Interviewer: The target is the thiamine biosynthesis protein ThiJ from Actinomycetes, or possibly one domain of it.

Target sequence: MVDGRRRVVMPLPDNDFDTTEAAVSWKAFVQSGCEVTFATEYGRVAACDQRLLSSGWLHPLPAQEEAVVAYDEMIQTAAFSSPITYRAIEADDFDAIHLSGGHAKGMRQYLDSTVLQRKVVDFVRADKLVGAVCHGVLVPARAIDPATGKSVLDGRRVTTLTKPLEKWAFRTTVLRVGCRYRTYWKYTETEVRAAVGTTGAMLRGETVESPFIVEDGRFLTGRYPLDVALYAETFVRMLADAHHQDA

Starting minibinder sequence: MYELSEEEKKEYIRFMYGDGEGDLTDEQVEKIFQFFEERNVFTEEGAHLLNEEFTEEFVRDLLNR

This is the structural model for those sequences.
């Protein structure tokens, strides 16, 4: 632990993470003074979903220029070139975990990782900040606390990639890239609704055109790239509030 | 243009109209698939039908005919 610096771990799949959800968040974290550590399953250097980096017929969901610029900066850092493994993540080494999403099938490596899911349980038990965007909310949704037998999201208020947004993404991309953007057969929203249970809530927000996040205790969630600026700003504020409390 | 296999076309149908929960039987998927193929839905020329005309309500009505 470096004195006075907030430490964030960002787990990623080897490939296919969303450019904006990772890189715009990362940029906001480092600009606020956070120390960011990346993690991949086996410590390999990750790459985003390459189709998001440019426009064209085979690139149906391009990231905004700001996100592409932030990604180019992020991948040039020493931290990004030297990720730790998921197994090496320890909640005591960090103040927060940020879980980005992505549509492409390479996301399954990360979203299905029971190792990563157990690390999220550790962060929750240590009362650390857990933030997730889009498909990334599936990681805490699938993180079962052995003490309760339930998801760490049980009873919580969250958001995620909503069913209308997920349908729109597939409908607009299928003729260009086939089923490459079908992460799973089930909708993300459906699984997250099951995880929060009858006492929690999965919230959609009023519109897709306005940023929307949900803060509930030490959890922060967003739906998709439009939310990322507000999400990252709020994440940094929550870290600052927690840091002052502990000092 | 990416050329979808029959399997991929049926995967799209199950996801979009089965609401990701397995609501559609194989027979229902086949019926929608044949209807879409007759109209060239999975082509550049027919793709607009996916976005605007073949809503969940429309497909439900189709299955009840």
């Amino acid at each position: 632990m470096v004195d006075g610096r907030r430490r964030v771990v960002m787990p990623l799949p080897d490939n296919d993470f969303d450019t904006t959800e990772a890189a715009v968040s990362w940029k906001a974290f480092v600009q606020s003074g956070c120390e960011v550590t990346f993690a991949t399953e086996y410590g390999r250097v990750a790459a985003c979903d390459q189709r998001l980096l440019s426009s064209g017929w085979l690139h149906p969901l391009p990231a905004q220029e700001e996100a592409v610029v932030a990604y180019d900066e992020m991948i040039q850092t020493a931290a990004f070139s030297s990720p730790i493994t998921y197994r090496a993540i320890e909640a005591d080494d960090f103040d927060a975990i940020h879980l980005s999403g992505g549509h492409a099938k390479g996301m399954r490596q990360y979203l299905d990782s029971t190792v990563l899911q157990r690390k999220v349980v550790d962060f929750v038990r240590a009362d650390k900040l857990v933030g997730a965007v889009c498909h990334g909310v599936l990681v805490p949704a699938r993180a079962i606390d052995p003490a309760t037998g339930k998801s760490v999201l049980d009873g919580r208020r969250v958001t995620t990639l909503t069913k209308p947004l997920e349908k729109w993404a597939f409908r607009t991309t299928v003729l260009r890239v086939g089923c490459r953007y079908r992460t799973y057969w089930k909708y993300t929203e459906t699984e997250v609704r099951a995880a929060v249970g009858t006492t929690g809530a999965m919230l959609r927000g009023e519109t897709v055109e306005s940023p929307f996040i949900v803060e509930d205790g030490r959890f922060l969630t967003g739906r998709y790239p439009l939310d990322v600026a507000l999400y990252a700003e709020t994440f940094v504020r929550m870290l600052a509030d927690a840091h002052h409390q502990d000092a | 243009m990416y050329e979808l296999s029959e399997e991929e076309k049926k995967e799209y149908i199950r996801f979009m109209y089965g609401d990701g929960e397995g609501d559609l039987t194989d027979e229902q998927v086949e019926k929608i698939f044949q209807f879409f193929e007759e109209r060239n839905v999975f082509t550049e020329e027919g793709a607009h039908l996916l976005n605007e005309e073949f809503t969940e309500e429309f497909v439900r009505d189709l299955l009840n005919r």

Designer: All structures and binding changes here are computed, not measured, and reflect how a prediction model rates each variant's interface.

Interviewer: Round one is V41I. The binder's Val41 sits in a loop with no consistent target contact. Does predicted binding survive intact?

Designer: Yes, essentially unchanged, so the starting design remains the baseline. Ile41 only grazes the target's Leu175, and the binder's Phe15 picks up the target's Lys186. The extra carbon seems to find little to do.

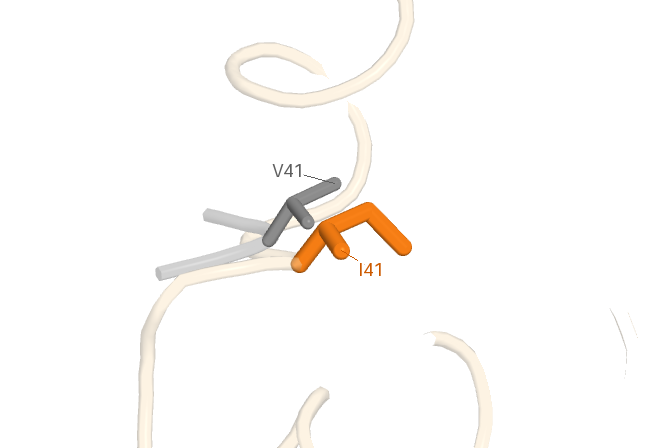
V41I, with the old side chain gray and the new one orange; target residues, blue in these close-ups, are too distant to appear here. In every panel, a dashed line is a polar contact in that particular model; some don't hold up in repeat predictions, and the text doesn't count them.

Interviewer: Next is Y12T/G20L. Tyr12, in the binder's first helix, lies against the target's Phe170, Arg171 and Val174, while the loop residue Gly20 skims target residues Trp185 to Tyr187. Does the pair reduce the predicted hold?

Designer: Yes, the hold is reduced, and we drop both. Thr12 reaches only Phe170, and Leu20 has no lasting contact. Threonine probably cannot cover what the ring covers, though the loop may also miss glycine's flexibility.

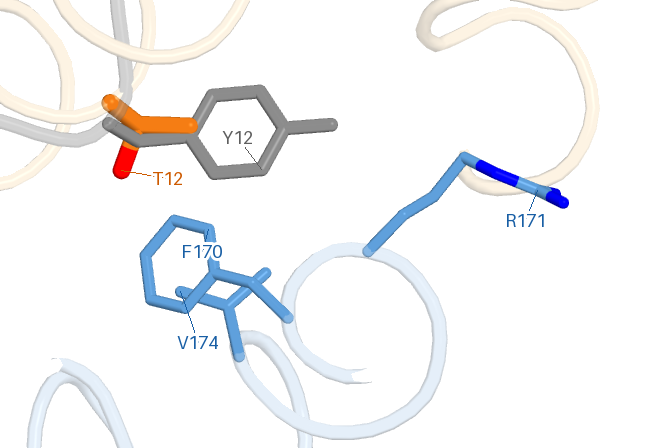
Y12T beside the target's Phe170, Arg171 and Val174.

Interviewer: Met16, also in the first helix, rests on the target's Lys167 and Arg171. Does M16A improve predicted binding?

Designer: No, it makes it far worse, and is discarded. The model cannot place this variant reliably, so new contacts are unknown. Lysine and arginine have long hydrocarbon stems, and alanine is probably too short to nestle against them.

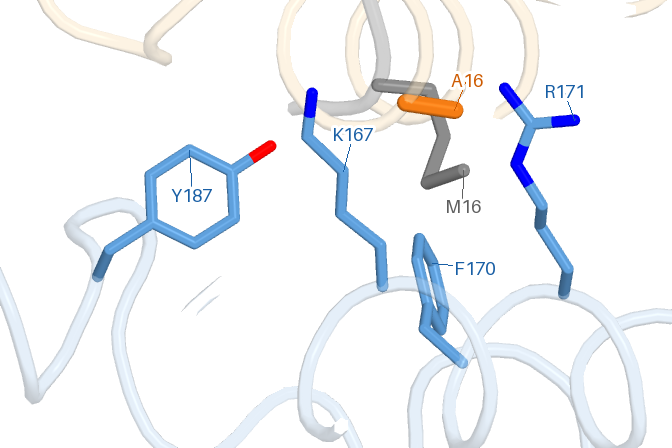
M16A with the target's Lys167, Phe170, Arg171 and Tyr187.

Interviewer: The binder's loop residue Asp19 forms a salt bridge with the target's Lys163. True or false: D19A changes predicted binding very little.

Designer: True, and the baseline stands. Ala19 hardly reaches Lys163. Elsewhere the binder's Tyr12 loses the target's Arg171, and its Phe15 gains Lys186. The bridge looks dispensable, perhaps because water competes for exposed charges.

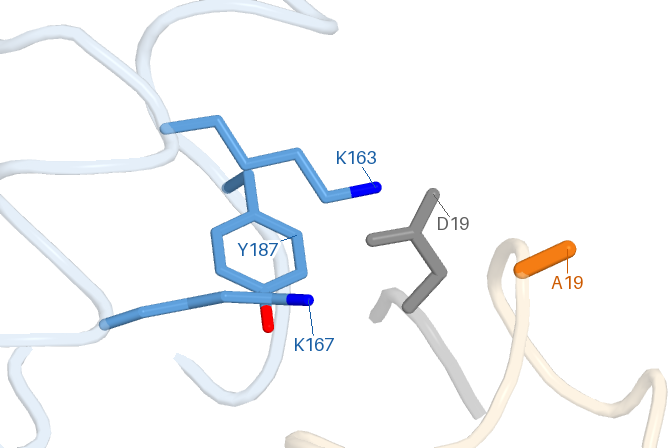
D19A near the target's Lys163, Lys167 and Tyr187.

Interviewer: Y2A/D19M replaces that aspartate along with Tyr2, a binder loop residue lying along the target's Arg176, Val177 and Gly178. Is this variant predicted to bind worse than the baseline?

Designer: Yes, much worse, so it goes. Ala2 only brushes that stretch, and Met19 only brushes Lys163. Since alanine is tolerated at 19, I suspect the missing tyrosine ring, but methionine could carry its own cost.

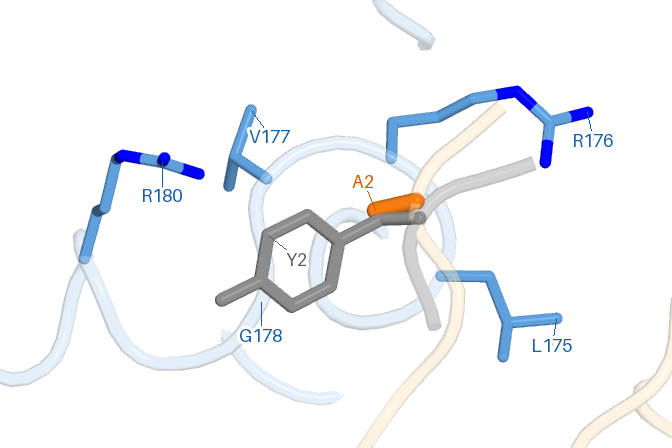
Y2A against target residues Leu175 to Gly178 and Arg180.

Interviewer: Now F42H/L50K. The binder's Phe42, in a loop, touches the target's Leu175, and Leu50, in its third helix, touches the target's Arg171. Does modelled binding come through intact?

Designer: No, it weakens, and neither is kept. His42 has only glancing contact with Leu175, and Lys50 with Val174. Both trade a hydrophobic side chain for a more polar one, and lysine brings positive charge toward an already basic helix. Either could be responsible.

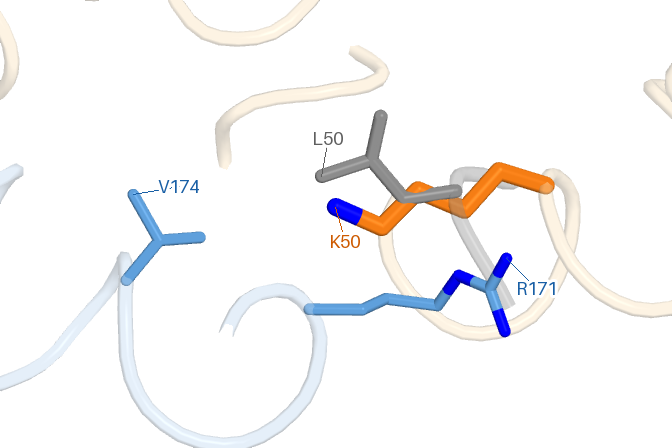
L50K near the target's Arg171 and Val174.

Interviewer: V41A shrinks the loop valine that has no regular contact with the target. Does it loosen the predicted hold?

Designer: No, the hold becomes firmer, and V41A enters the baseline. Ala41 merely grazes the target's Leu175, as isoleucine does, so contacts don't explain the gain. A smaller residue may let the binder's loop settle better.

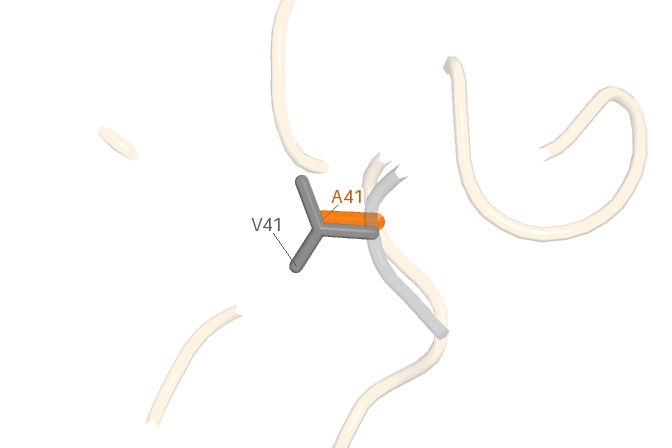
V41A, with no target residue near enough to be drawn.

Interviewer: F15W/M16I changes neighbors in the first helix. Phe15 sits among the target's Glu166, Phe170, Arg182, Trp185 and Tyr187, with a backbone hydrogen bond to Tyr187. Met16 leans on the target's Lys167 and Arg171. Does the pair improve predicted binding?

Designer: Yes, and both join the baseline. Trp15 keeps all those contacts and adds a hydrogen bond to Trp185's backbone, which its ring NH can donate and phenylalanine's ring cannot. Ile16 meets Lys167 and Phe170, and its backbone hydrogen bonds to Lys167. The binder's Glu56 also settles against Lys167. A better-filled aromatic pocket is a plausible reason, but the credit belongs to the pair.

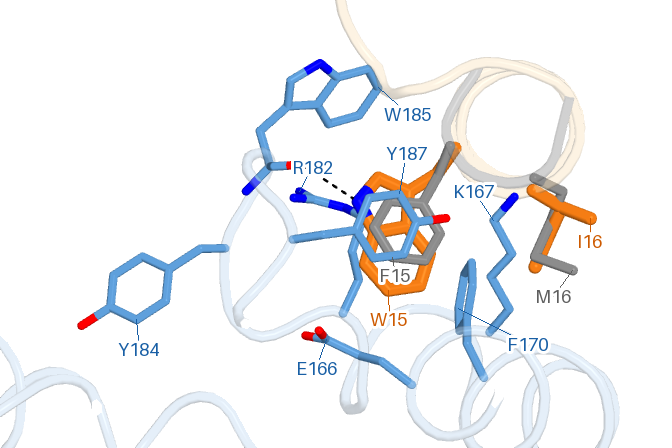
F15W/M16I among the target's Glu166, Lys167, Phe170, Arg182, Tyr184, Trp185 and Tyr187.

Interviewer: In this baseline, the binder's loop residue Leu4 touches the target's Val174 and Gly178, and Phe42 still touches Leu175. True or false: L4M/F42E makes little difference to predicted binding.

Designer: False; it deteriorates sharply, and we keep neither. Met4 retains only Val174, and Glu42 disengages. The binder's Leu50 gains the target's Arg171, but Glu11 and Gly20 lose Trp185, and Glu56 loses its packing against Lys167. A charge beside hydrophobic Leu175 may be unwelcome, and the scattered losses suggest the whole binder shifts.

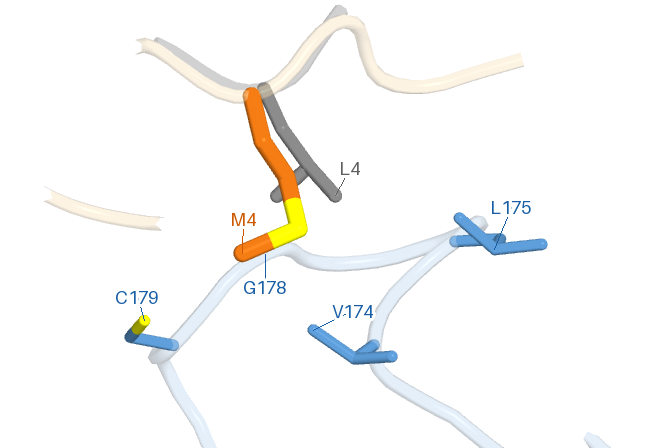
L4M beside the target's Val174, Leu175, Gly178 and Cys179.

Interviewer: Glu8, in the binder's first helix, contacts the target's Cys179, and Asp19 pairs with the target's Lys163. Is E8L/D19E a worse binder than the baseline in the prediction?

Designer: Yes, far worse, so it is set aside. Leu8 moves to Gly178, while Glu19 bridges to both Lys163 and Lys167. Contact with the target's Leu175 passes from the binder's Leu50 to its Leu4. The contacts offer no clear cause, but an extra salt bridge evidently guarantees nothing.

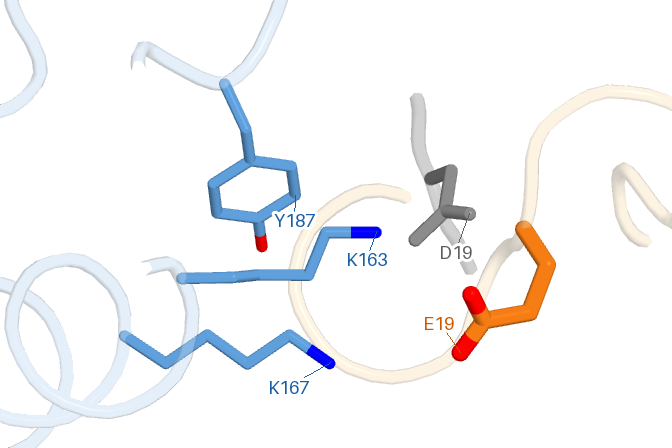
D19E with the target's Lys163, Lys167 and Tyr187.

Interviewer: Asn51, in the binder's third helix, just reaches the target's Arg171 and Thr172. Does predicted binding survive N51I?

Designer: Yes, intact but no better, so the baseline stays. Ile51 rests on Thr172, the backbones of binder residues 50, 51 and 54 hydrogen bond to Arg171, and the binder's Ala47 meets the target's Leu58. Why these additions bring no gain is unclear.

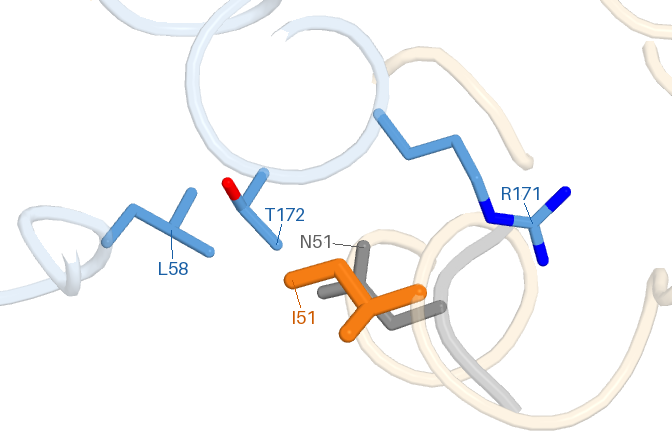
N51I near the target's Leu58, Arg171 and Thr172.

Interviewer: L4A/L50R replaces two binder leucines, Leu4 against the target's Val174 and Gly178, and Leu50, now against its Leu175. Is the modelled hold reduced?

Designer: Yes, greatly, and both leucines stay. Ala4 scarcely reaches Val174 and Leu175. Arg50 keeps Leu175 and hydrogen bonds to Arg171's backbone, while the binder's Glu11 loses the target's Trp185. Thinner hydrophobic cover or added positive charge could each outweigh the new bond.

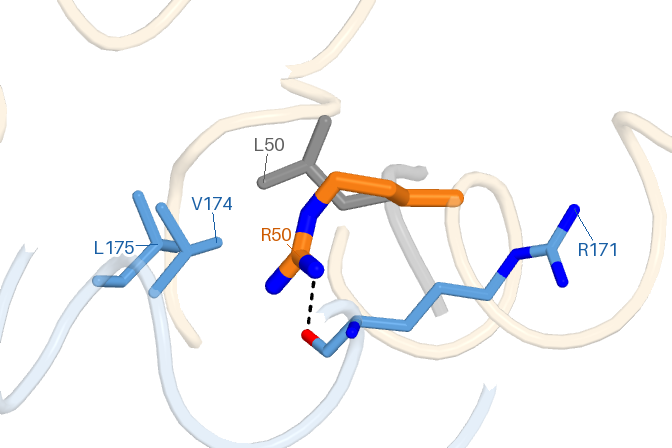
L50R beside the target's Arg171, Val174 and Leu175.

Interviewer: D19P/E56Y swaps out two acids. The binder's Asp19 pairs with the target's Lys163, and Glu56, in its fourth helix, pairs with Lys167. Does predicted binding improve?

Designer: No, it gets worse, and the baseline is unchanged. Pro19 makes no stable contact, Tyr56 only skims Lys167, and the binder's Glu11 and Gly20 lose the target's Trp185. Losing both bridges may cost more than losing one, or proline may distort the loop that carries Gly20.

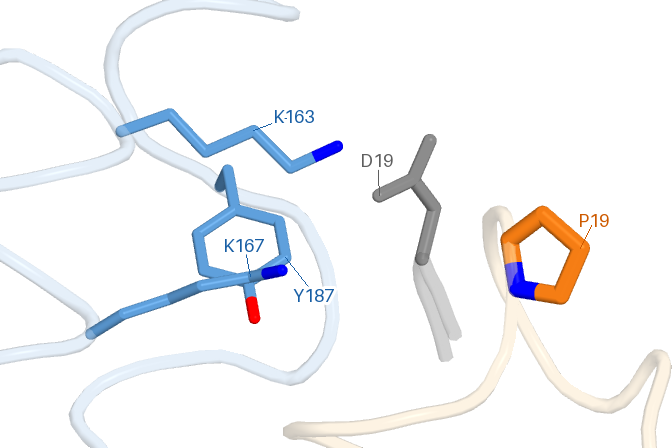
D19P near the target's Lys163, Lys167 and Tyr187.

Interviewer: Take L50S/E56L, with the binder's Leu50 on the target's Leu175 and Glu56 bridging to Lys167. True or false: predicted binding hardly moves.

Designer: False; it falls a long way, so neither carries forward. Ser50 makes a backbone hydrogen bond to Arg171 but leaves Leu175, and Leu56 loses touch with the target. The binder's Phe42 also loses Leu175, and its Glu11 loses Trp185. A hydrophobic contact and a charge pair vanish together, and both probably contribute.

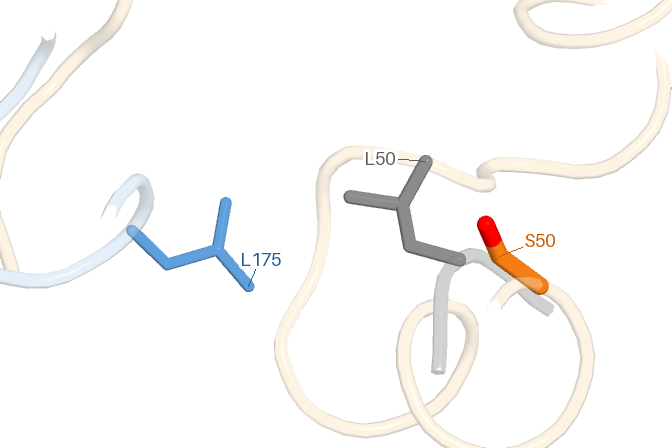
L50S beside the target's Leu175.

Interviewer: D23N/N51I combines a change at the binder's Asp23, a loop residue without consistent target contact, with one at Asn51, which skims the target's Arg171 and Thr172. Is it predicted to bind worse than the baseline?

Designer: No, it binds better in the prediction, and both mutations enter the baseline. Ile51 again rests on Thr172 and makes a backbone hydrogen bond to Arg171. N51I alone is neutral, so D23N appears to tip the balance, by itself or in combination. Asn23 still makes no regular target contact, leaving the mechanism unexplained.

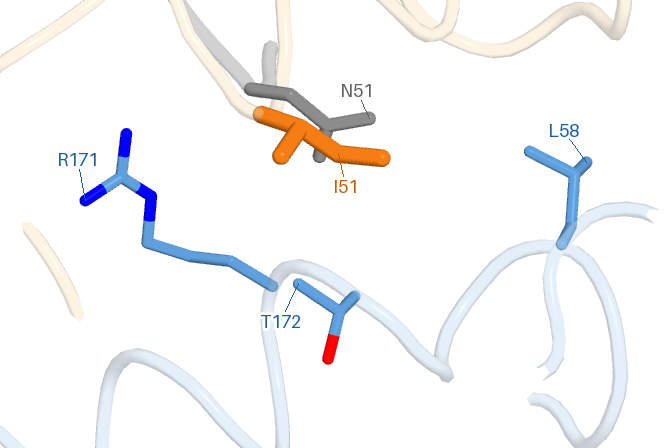
N51I with the target's Leu58, Arg171 and Thr172.

Interviewer: Next, Y2P/A41F. The binder's Tyr2 lines the target's Arg176 to Gly178 and now shares a backbone-to-backbone hydrogen bond with Leu175, which the binder's Ala41 grazes. Does predicted binding stay intact?

Designer: No, it weakens severely, and both are dropped. Pro2 keeps the packing but loses the hydrogen bond, and Phe41 still only grazes Leu175. The binder's Ala47 gains Leu175, but Arg14 leaves the target's Trp185, and Trp15 and Gly20 lose their hydrogen bonds to it. Proline lacks both an aromatic ring and a backbone NH, which may matter, though bulk at 41 could also displace the binder.

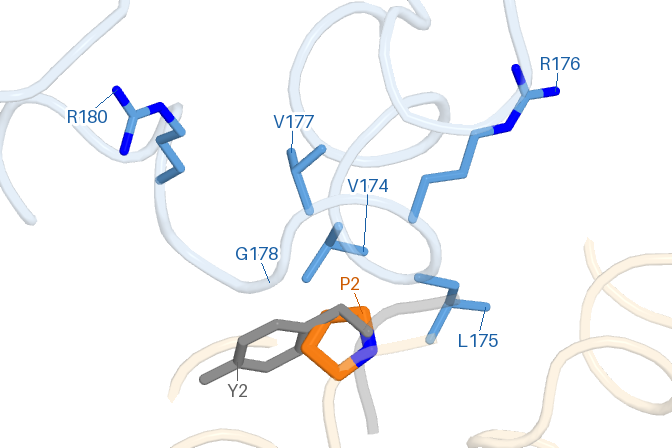
Y2P along target residues Val174 to Gly178 and Arg180.

Interviewer: In E11D/R60E, the binder's Glu11 touches the target's Trp185 from the first helix, while Arg60, in the fourth, has no steady partner on the target. Does the predicted hold slacken?

Designer: No, it tightens, and the pair joins the baseline. Asp11 keeps Trp185, and Glu60 stays clear of the target. The binder's Asp19 gains packing against Lys163, while Ile16 loses Phe170 and Phe42 loses Leu175. Those shifts don't explain much. A more negative binder may suit this lysine- and arginine-rich site, although the gain with D23N shows that net charge isn't the whole story.

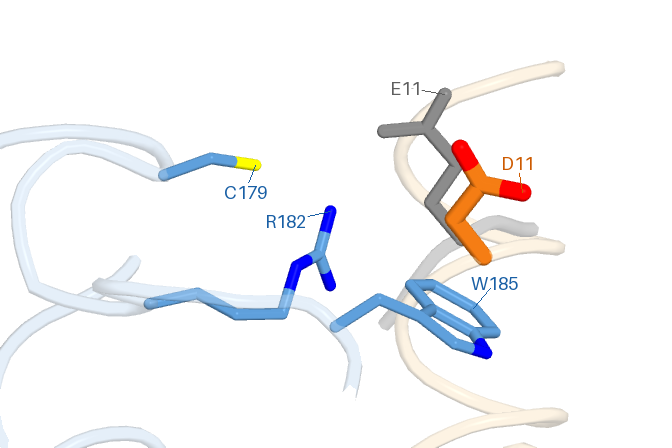
E11D near the target's Cys179, Arg182 and Trp185.

Interviewer: Met1, at the binder's tip, now rests on the target's Leu175. Does M1W improve predicted binding?

Designer: No, it makes it far worse, and methionine stays. No trustworthy binding arrangement emerges, so I can't describe new contacts. A broad, rigid ring may not fit where a flexible chain does.

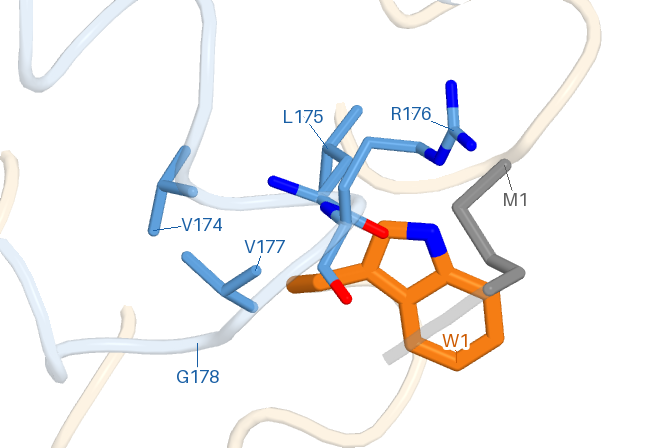
M1W laid onto the earlier design's pose, beside target residues Val174 to Gly178.

Interviewer: Which design comes out best overall?

Designer: The one carrying E11D/F15W/M16I/D23N/V41A/N51I/R60E. It is predicted to bind far better than the starting design, with a confidently modelled interface.

Final sequence: MYELSEEEKKDYIRWIYGDGEGNLTDEQVEKIFQFFEERNAFTEEGAHLLIEEFTEEFVEDLLNR

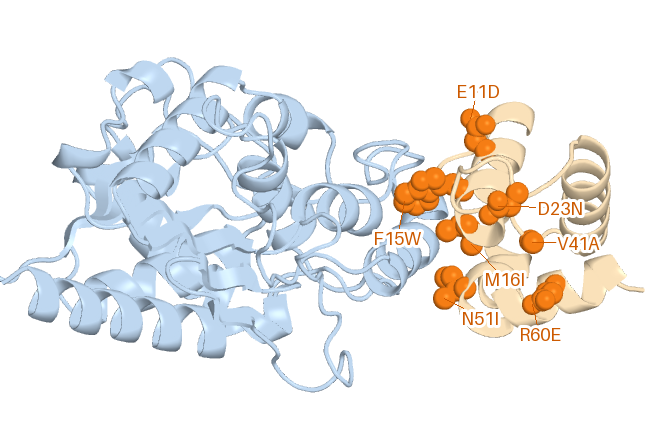
The final complex, with the target pale blue, the binder pale orange and the side chains that differ from the start as orange spheres.

Interviewer: So what does this target want from a binder?

Designer: The predictions favor a first helix carrying large nonpolar side chains. Tyr12 covers the target's Phe170, Arg171 and Val174. Trp15 fills the pocket around Phe170, Trp185 and Tyr187 and adds a hydrogen bond. Position 16 needs some bulk, such as isoleucine or methionine, against Lys167 and Arg171.

Along the target's Val174 to Gly178, they favor the binder's flexible Met1, aromatic Tyr2, and leucines at 4 and 50, with Ile51 nearby on Thr172. Acids at binder positions 19 and 56 complement the target's Lys163 and Lys167, though the one at 19 looks optional. Small Ala41 helps, and Asn23 and Glu60 belong to favorable pairs without any steady target contact.

They argue against alanine at 16 and tryptophan at 1. With less certainty, because these mutations come in pairs, they also disfavor shrinking 2, 4 or 12, polar or charged residues at 42 and 50, proline at 2 or 19, and losing the acid at 56.